Interviewer: The target is a thioredoxin from Actinomycetes, with this sequence: MTMTLDNHDETVKDGIVLIDFWAEWCGPCKRFGPVFEKVSAANEDAVFAKVDTEDQQELAAKYGVTSIPTLVIYRDGIPVFGQPGALPESALTDVLGQVRELDMEQTRAQYEEQLKEAGRA

The starting design is a 69-residue minibinder: QPPNLDEDGNVRAYLEDGKIIVEFFKKIKDDYYRAKVFHLKKSGEYEFLKYAYYELKDGVYEFLKEKDN

A model of the two together, with the target as the first chain:
């Protein structure tokens, strides 16, 4: 799906959501795109979203994206992975597998506790 | 550098040696930051690993030192 500033928050709040930050001029992005789409076909229970960084500059800036491609993964509104660079299919599948196995009740509790300690109100 | 995953609380999460590592940044003073570094386990436990200290210089966190608890 195409992700924009307008649909971002509603999209990431539930389930597993993968976000590929890309641009048309980016050679590595064009090589990673097919990998992202192939894995999406094997994981229809997750949302595979793409952010065109030329079109969505404010959204990319909010994430501090300085190089593309960059991959972000949420589960149930918790950001659990974010890394620049194209992942090979095996690495993408491995990370997704780890995200699927998370106990989200405990993960959410720990995440919120650590954000509070870091000074988030 | 990894993207900022939380609008208010500077969170980074990435893969290292097959493990998901999560860092929570706290501003100590000016450009001096502490990252509390965890291994995110399948159980949902954030297993504490270390503190890592950074200086924010020209928009990039530069590693200074680390400290086991």
């Amino acid at each position: 799906m195409t992700m924009t500033l307008d649909n971002h928050d509603e999209t990431v709040k539930d389930g597993i959501v993968l976000i590929d930050f890309w641009a048309e001029w980016c050679g590595p992005c064009k090589r990673f795109g097919p990998v992202f789409e192939k894995v999406s076909a094997a994981n229809e229970d997750a949302v595979f979203a793409k952010v065109d960084t030329e079109d969505q500059q404010e959204l990319a800036a909010k994430y501090g994206v300085t190089s593309i491609p960059t991959l972000v993964i949420y589960r149930d509104g918790i950001p659990v992975f974010g890394q620049p660079g194209a992942l090979p299919e095996s690495a993408l599948t491995d990370v997704l597998g780890q995200v699927r196995e998370l106990d989200m009740e405990q993960t959410r509790a720990q995440y919120e506790e650590q954000l509070k300690e870091a000074g988030r109100a | 550098q990894p993207p900022n995953l939380d609008e208010d609380g500077n969170v980074r999460a990435y893969l290292e040696d097959g493990k998901i590592i999560v860092e929570f940044f706290k501003k100590i003073k000016d450009d001096y930051y502490r990252a509390k570094v965890f291994h995110l386990k399948k159980s949902g436990e954030y297993e504490f690993l270390k503190y890592a200290y950074y200086e924010l210089k020209d928009g990039v966190y530069e590693f200074l030192k680390e400290k086991d608890n």

How does it sit?

Designer: The binder's first strand pairs with a target strand, backbone to backbone, between its Ala13 and the target's Gly82. Its opening loop lies against the target's Tyr63, Val72 and Pro79, while its Phe24, Phe38 and Tyr46 meet the target helix carrying Tyr111 and Gln114. All structures and binding effects here are computed, and none has been tested experimentally.

Interviewer: If we swap in p.Leu5Phe and p.Ser43Tyr, both in loops, does the binder hold on any differently?

Designer: Yes, its predicted hold weakens. Leu5 rests on the target's Val72, Pro79 and Gly82. Phenylalanine leaves Gly82 and reaches Tyr63, Tyr74 and Phe81. The binder's Tyr43 gains a backbone hydrogen bond with the target's Glu101, but its neighbour Lys42 loses one with Asp103. The larger rings may displace the loops, though either change could be responsible.

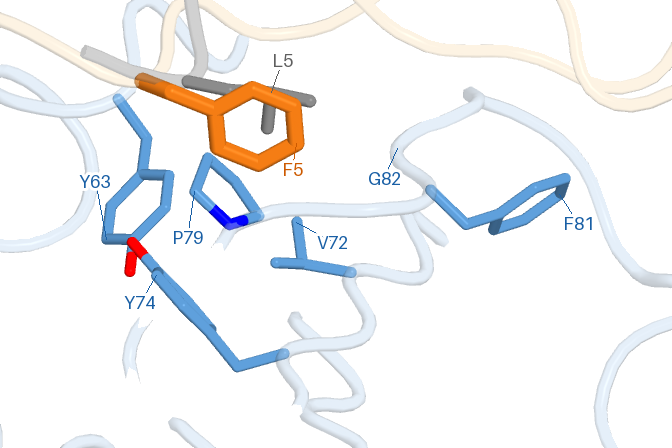
The p.Leu5Phe site by the target's Tyr63, Val72 and Phe81, with the old side chain gray, the new one orange and target residues blue. These views use one predicted model apiece and draw its polar contacts as dashes; a bond that most other predictions lack is treated as absent in the text.

Interviewer: Which direction does binding move with p.Ala13Val and p.Ile20Tyr, on the first and second strands?

Designer: It stays about flat in the prediction. Val13 keeps the strand pairing and adds the target's Val80, while Tyr20 adds the target's Phe81. However, the binder's Gly18 loses its hydrogen bond to the target's Gln98, and its Leu40 comes off Val80. Gains and losses may cancel.

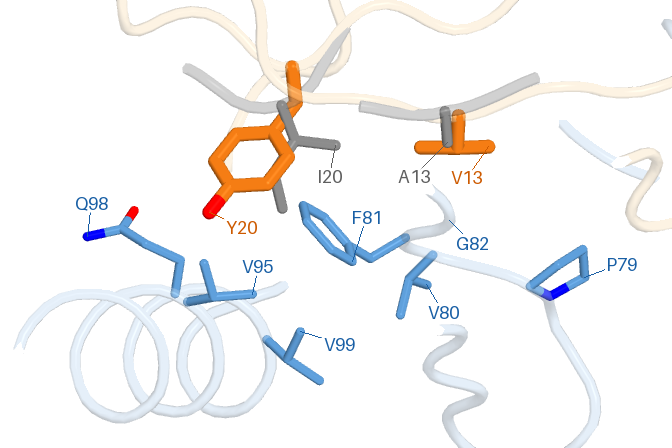
The p.Ala13Val and p.Ile20Tyr sites with the target's Val80, Phe81 and Gln98.

Interviewer: Do p.Phe24Leu and p.Leu40Arg make it a weaker binder?

Designer: Yes, far weaker by prediction, with no reliable placement on the target. In the baseline, Phe24 on the second strand covers the target's Tyr111, Gln114 and Leu115, and Leu40 on the third meets Val80 and Leu102. Losing a ring while putting a charge against a greasy patch is plausibly costly.

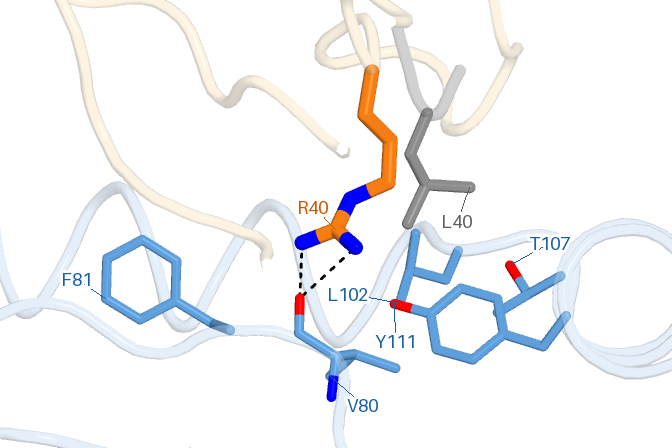
The p.Leu40Arg site with the target's Val80, Leu102 and Thr107.

Interviewer: Is p.Gln1Ile with p.Phe24Leu favourable for binding?

Designer: No, the pair is predicted to be unfavourable. The binder's first residue only grazes the target either way. Leu24 keeps the target's Gln114 but loses Tyr111 and Leu115, so I suspect the missing ring, although it isn't isolated. This design does settle on the target, suggesting that Arg40 added to the previous loss.

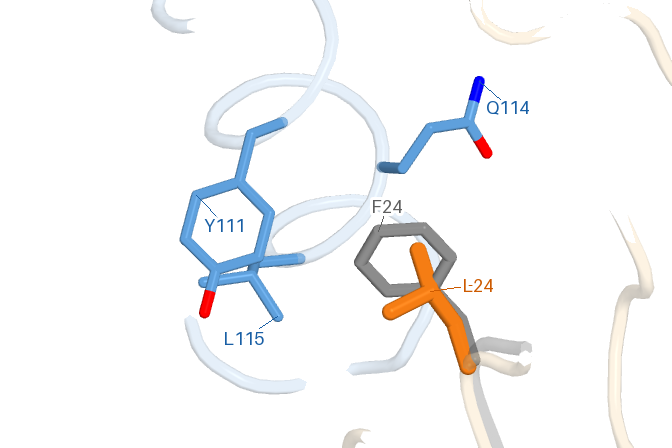
The p.Phe24Leu site with the target's Tyr111, Gln114 and Leu115.

Interviewer: After p.Val11Leu, does it bind more or less avidly?

Designer: Apparently neither; modelled binding is about unchanged. Both side chains reach from the first strand to the target's Tyr111, so the extra carbon finds no new partner. The binder's Asp6 slips off the target's Leu115 without evident cost.

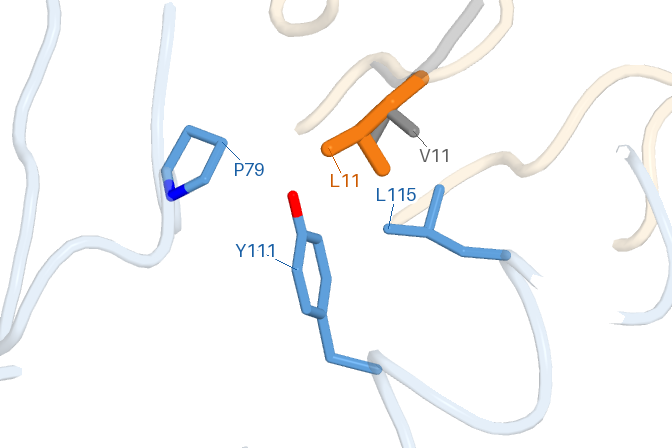
The p.Val11Leu site with the target's Pro79, Tyr111 and Leu115.

Interviewer: With p.Leu40Thr swapped in, does the hold differ?

Designer: Not really; it is predicted to be much as before. Threonine gives up the target's Val80 and only brushes Leu102, while the binder's Tyr46 picks up the target's Gln114. Leucine's packing here seems dispensable, at least with a small, branched, uncharged replacement.

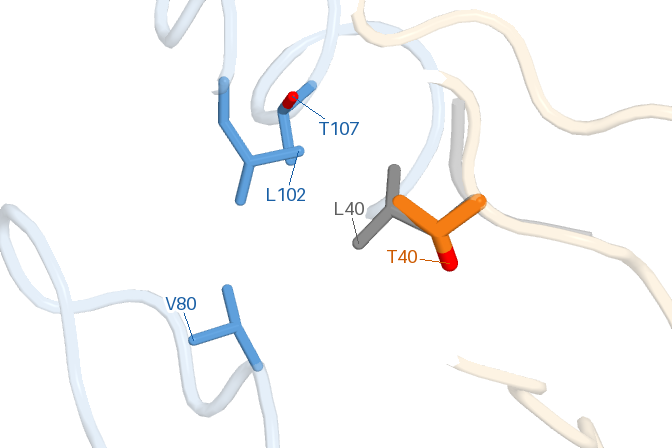
The p.Leu40Thr site with the target's Val80, Leu102 and Thr107.

Interviewer: Which way does binding go with p.Leu5Ser and p.Val11Thr?

Designer: Nowhere much, as modelled. Ser5 trades leucine's packing for a backbone hydrogen bond to the target's Tyr74, and Thr11 only skims Tyr111. The binder's Asn4 gains a hydrogen bond to the backbone of the target's Lys62, and its Asp6 moves onto Pro79. The loop seems to compensate by rearranging.

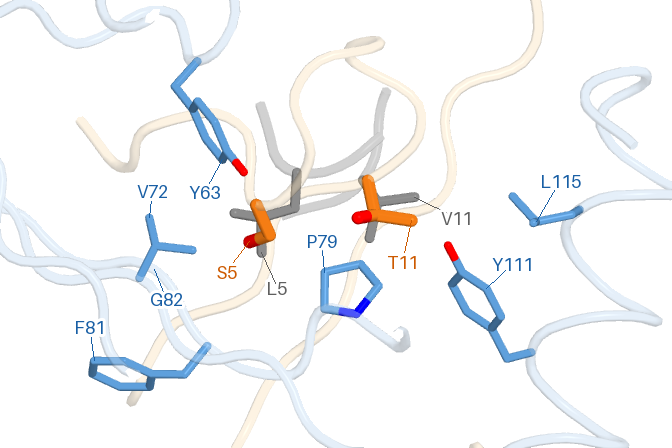
The p.Leu5Ser and p.Val11Thr sites with the target's Val72, Pro79 and Tyr111.

Interviewer: Do p.Leu5Gln and p.Ala13Phe weaken it?

Designer: Yes, predicted binding is weaker. Gln5 loses the target's Val72 and gains Phe81. Phe13 keeps the strand pairing and spreads to the target's Pro79, Val80 and Tyr111, but the binder's Pro3, Asp6 and Leu40 all lose contacts. The ring may crowd its neighbours, or glutamine may suit that hydrophobic surface poorly.

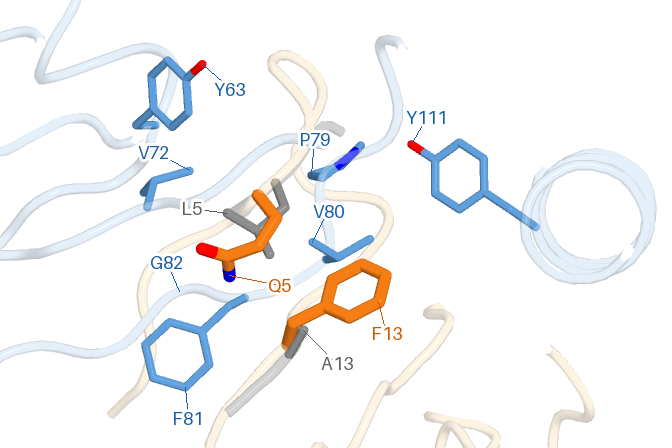
The p.Leu5Gln and p.Ala13Phe sites with the target's Val72, Pro79, Phe81 and Tyr111.

Interviewer: Is p.Glu7Asp a favourable change?

Designer: It is computed to be neutral. This loop position has no lasting contact with the target before or after, and the shorter side chain carries the same charge.

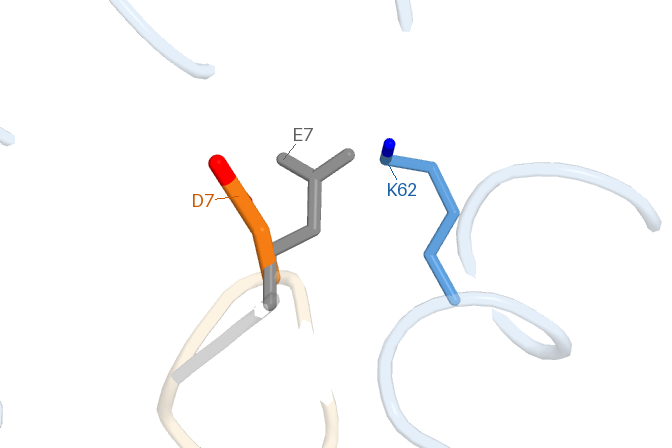
The p.Glu7Asp site with the target's Lys62.

Interviewer: After p.Gly18Ile and p.Lys41Met, is binding more or less avid?

Designer: Less avid, the prediction says, and the contacts don't explain it. Loop position 18 keeps its backbone hydrogen bond to the target's Gln98, and position 41, on the third strand, still just grazes Leu102. Glycine allows backbone angles that isoleucine resists, so loop strain is one possibility.

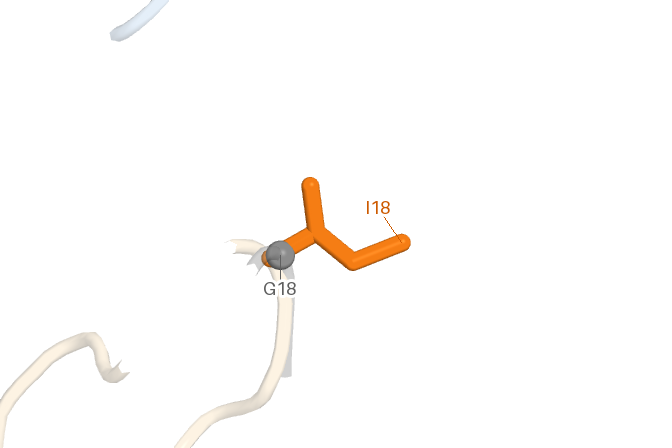
The p.Gly18Ile site, with no target residue close enough to be drawn.

Interviewer: If we swap in p.Asp8Trp, does it hold differently?

Designer: No, the expected hold is about the same. Neither residue makes a steady contact from this loop, and a large ring presumably offers little without a surface to rest on.

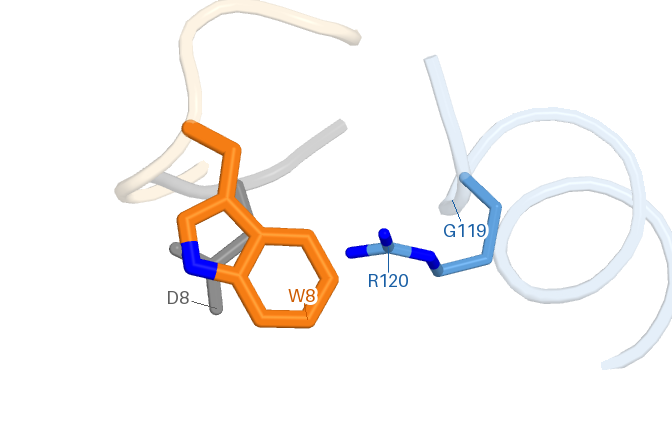
The p.Asp8Trp site with the target's Gly119 and Arg120.

Interviewer: Where do p.Phe24Tyr and p.Lys26Tyr, both on the second strand, take binding?

Designer: Predicted binding stays about level. Tyr24 keeps the target's Gln114 and Leu115 but loses Tyr111. Tyr26 retains lysine's contact with the target's Ala118, adds Glu117 and hydrogen-bonds to Gln114. Meanwhile the binder's Leu5, Val11 and Ala13 each shed packing, which may offset the gains.

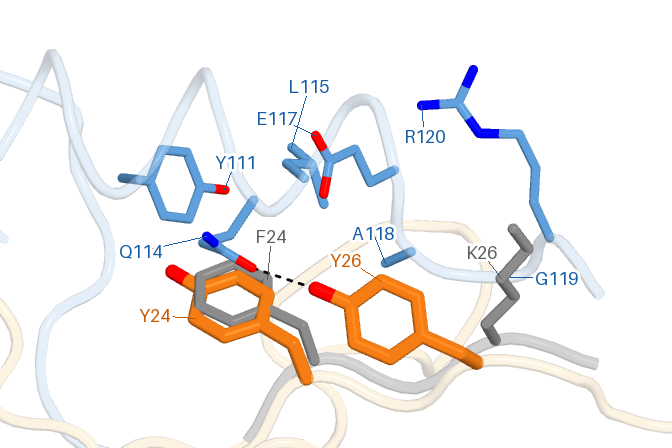
The p.Phe24Tyr and p.Lys26Tyr sites with the target's Tyr111, Gln114, Glu117 and Ala118.

Interviewer: Do p.Leu15Ile and p.Arg34Lys make it weaker?

Designer: No, modelled binding is essentially unchanged. On the first strand, Ile15 keeps the packing against the target's Phe81 and the backbone hydrogen bond to Gln83, and adds Val95. Position 34, on the third strand, stays positive and without a steady partner. Both changes are conservative, and the baseline is still the starting design.

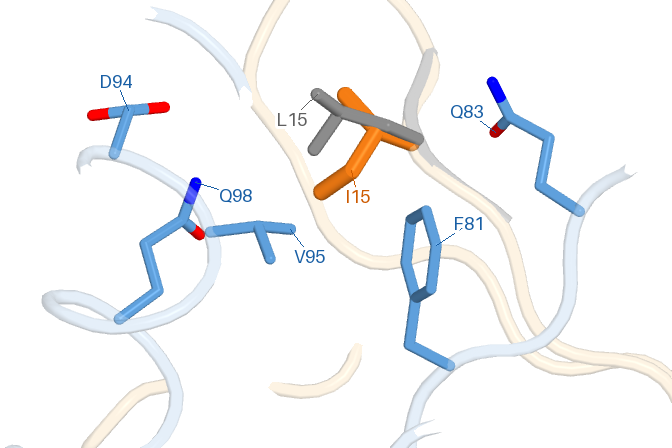
The p.Leu15Ile site with the target's Phe81, Gln83 and Val95.

Interviewer: Is p.Leu15Gly with p.Phe25Leu favourable?

Designer: Yes, the prediction is favourable, and this becomes the baseline. Gly15 loses the packing on the target's Phe81 but keeps the backbone hydrogen bond to Gln83. Position 25, on the second strand, only brushes the target's Ala118 either way. These contacts don't account for the gain. Smaller side chains might let the sheet settle differently, but neither change can take the credit alone.

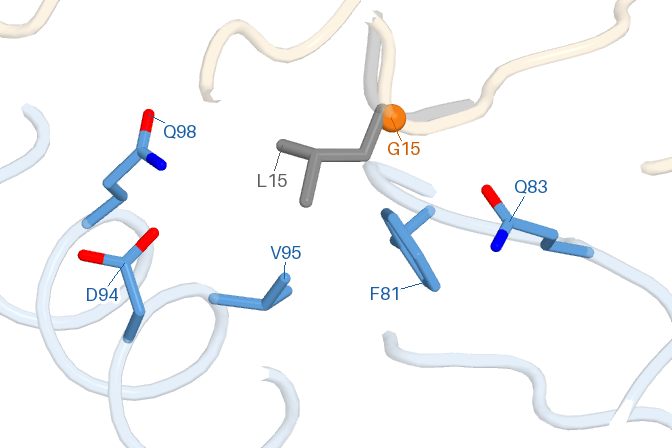
The p.Leu15Gly site with the target's Phe81, Gln83 and Val95.

Interviewer: After p.Pro2Leu and p.Phe48Leu, does it bind more or less avidly?

Designer: More avidly, as predicted against the new baseline, so both are carried forward. In the opening loop, Pro2 hardly reaches the target's Gly82 and Pro84, whereas the longer leucine lies against Gln83. Position 48, on the fourth strand, has no steady target contact. The new packing is the visible explanation, though Leu48 could help through the binder's own fold.

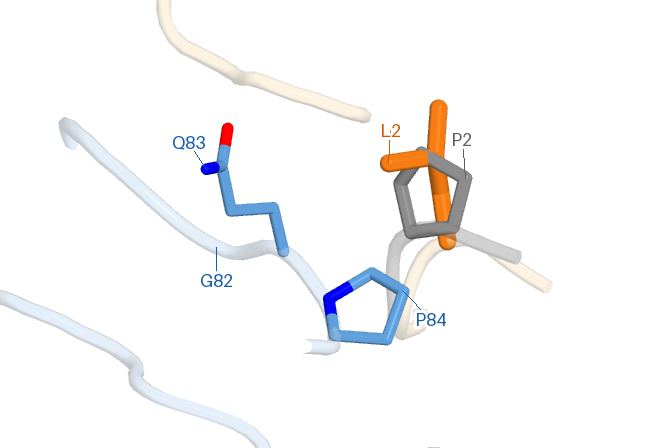
The p.Pro2Leu site with the target's Gly82, Gln83 and Pro84.

Interviewer: If we swap in p.Tyr14Glu and p.Leu40Met, does the hold change?

Designer: Yes, the predicted hold is far worse, and no dependable arrangement emerges. In the baseline, Tyr14 on the first strand rests on the target's Gln83, and Leu40 on Val80 and Leu102. Glutamate replaces a ring with a charge beside the strand pairing, while methionine is longer and floppier than leucine. Either could be disruptive.

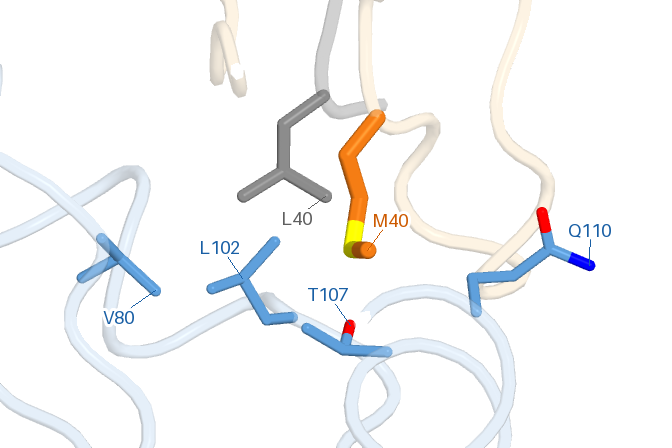
The p.Leu40Met variant laid onto the earlier design's pose, with the target's Val80, Leu102 and Thr107.

Interviewer: Which direction does binding move with p.Lys26Arg?

Designer: Upward in the prediction, and the change joins the baseline. By now the binder's Lys26 lies against the target's Arg120, and arginine does too. The partner is unchanged, so the reason is uncertain. Flat guanidinium groups can stack despite their like charges, which might give a better fit.

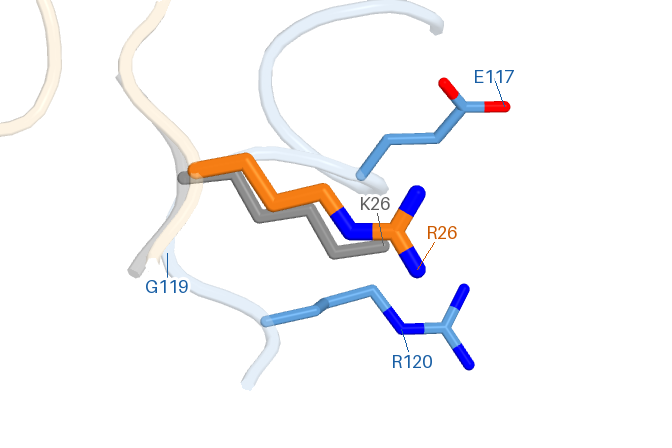
The p.Lys26Arg site with the target's Glu117, Gly119 and Arg120.

Interviewer: Do p.Leu5Tyr and p.Leu40Ser make it a weaker binder?

Designer: Yes, it is predicted to be far weaker, with no convincing bound position. The baseline's Leu5 sits among the target's Tyr63, Val72, Pro79 and Gly82, and its Leu40 meets Val80, Leu102 and Thr107. Tyrosine may be too bulky, echoing phenylalanine. Serine lacks the methyl group and strand preference of the tolerated threonine. Their effects can't be separated.

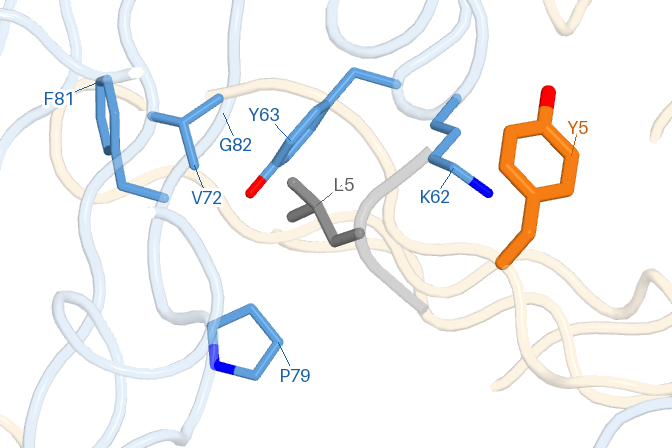
The p.Leu5Tyr variant laid onto the earlier design's pose, with the target's Tyr63, Val72, Pro79 and Gly82.

Interviewer: Which design comes out best overall?

Designer: The one carrying p.Pro2Leu, p.Leu15Gly, p.Phe25Leu, p.Lys26Arg and p.Phe48Leu: QLPNLDEDGNVRAYGEDGKIIVEFLRKIKDDYYRAKVFHLKKSGEYELLKYAYYELKDGVYEFLKEKDN

It is predicted to bind far better than the start, with a confidently modelled interface. Its Leu25 now makes a backbone hydrogen bond with the target's Gly119.

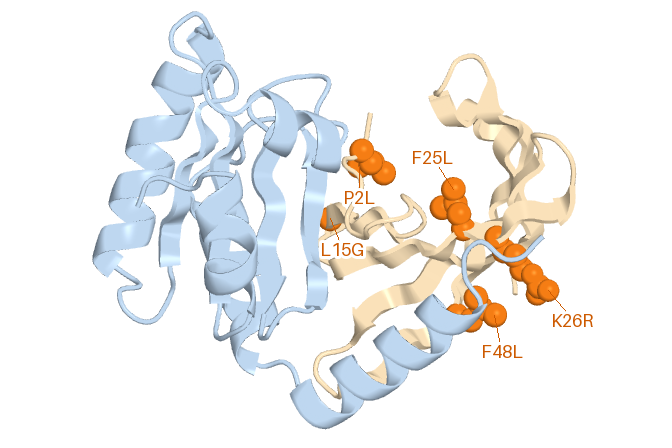
The whole final complex, with the target pale blue, the binder pale orange and side chains that differ from the start as orange spheres.

Interviewer: So what does this target want from a binder?

Designer: The predictions favor a strand laid along the target's Gly82 and Gln83, with backbone hydrogen bonds from binder positions 13 and 15. Alanine or valine suits 13, and 15 needs no side chain. Alongside, the best design has Leu2 and Tyr14 against the target's Gln83, and Pro3 and Asn4 against Tyr63.

They favor an aromatic ring at binder position 24, facing the helix bearing the target's Tyr111, Gln114 and Leu115, and arginine at 26 beside the target's Arg120. Leucine suits binder positions 5 and 40, although serine at 5 and threonine at 40 appear tolerable. The best design also keeps salt bridges from its Lys36 and Lys42 to the target's Glu117 and Glu101.

The predictions argue against rings or glutamine at binder position 5, phenylalanine at 13, glutamate at 14, isoleucine at 18, leucine at 24, and arginine, methionine or serine at 40. Each of those comes with a second change, so the warnings are provisional. Extra contacts alone are a poor guide, since bulkier side chains here often gain them while other residues lose theirs.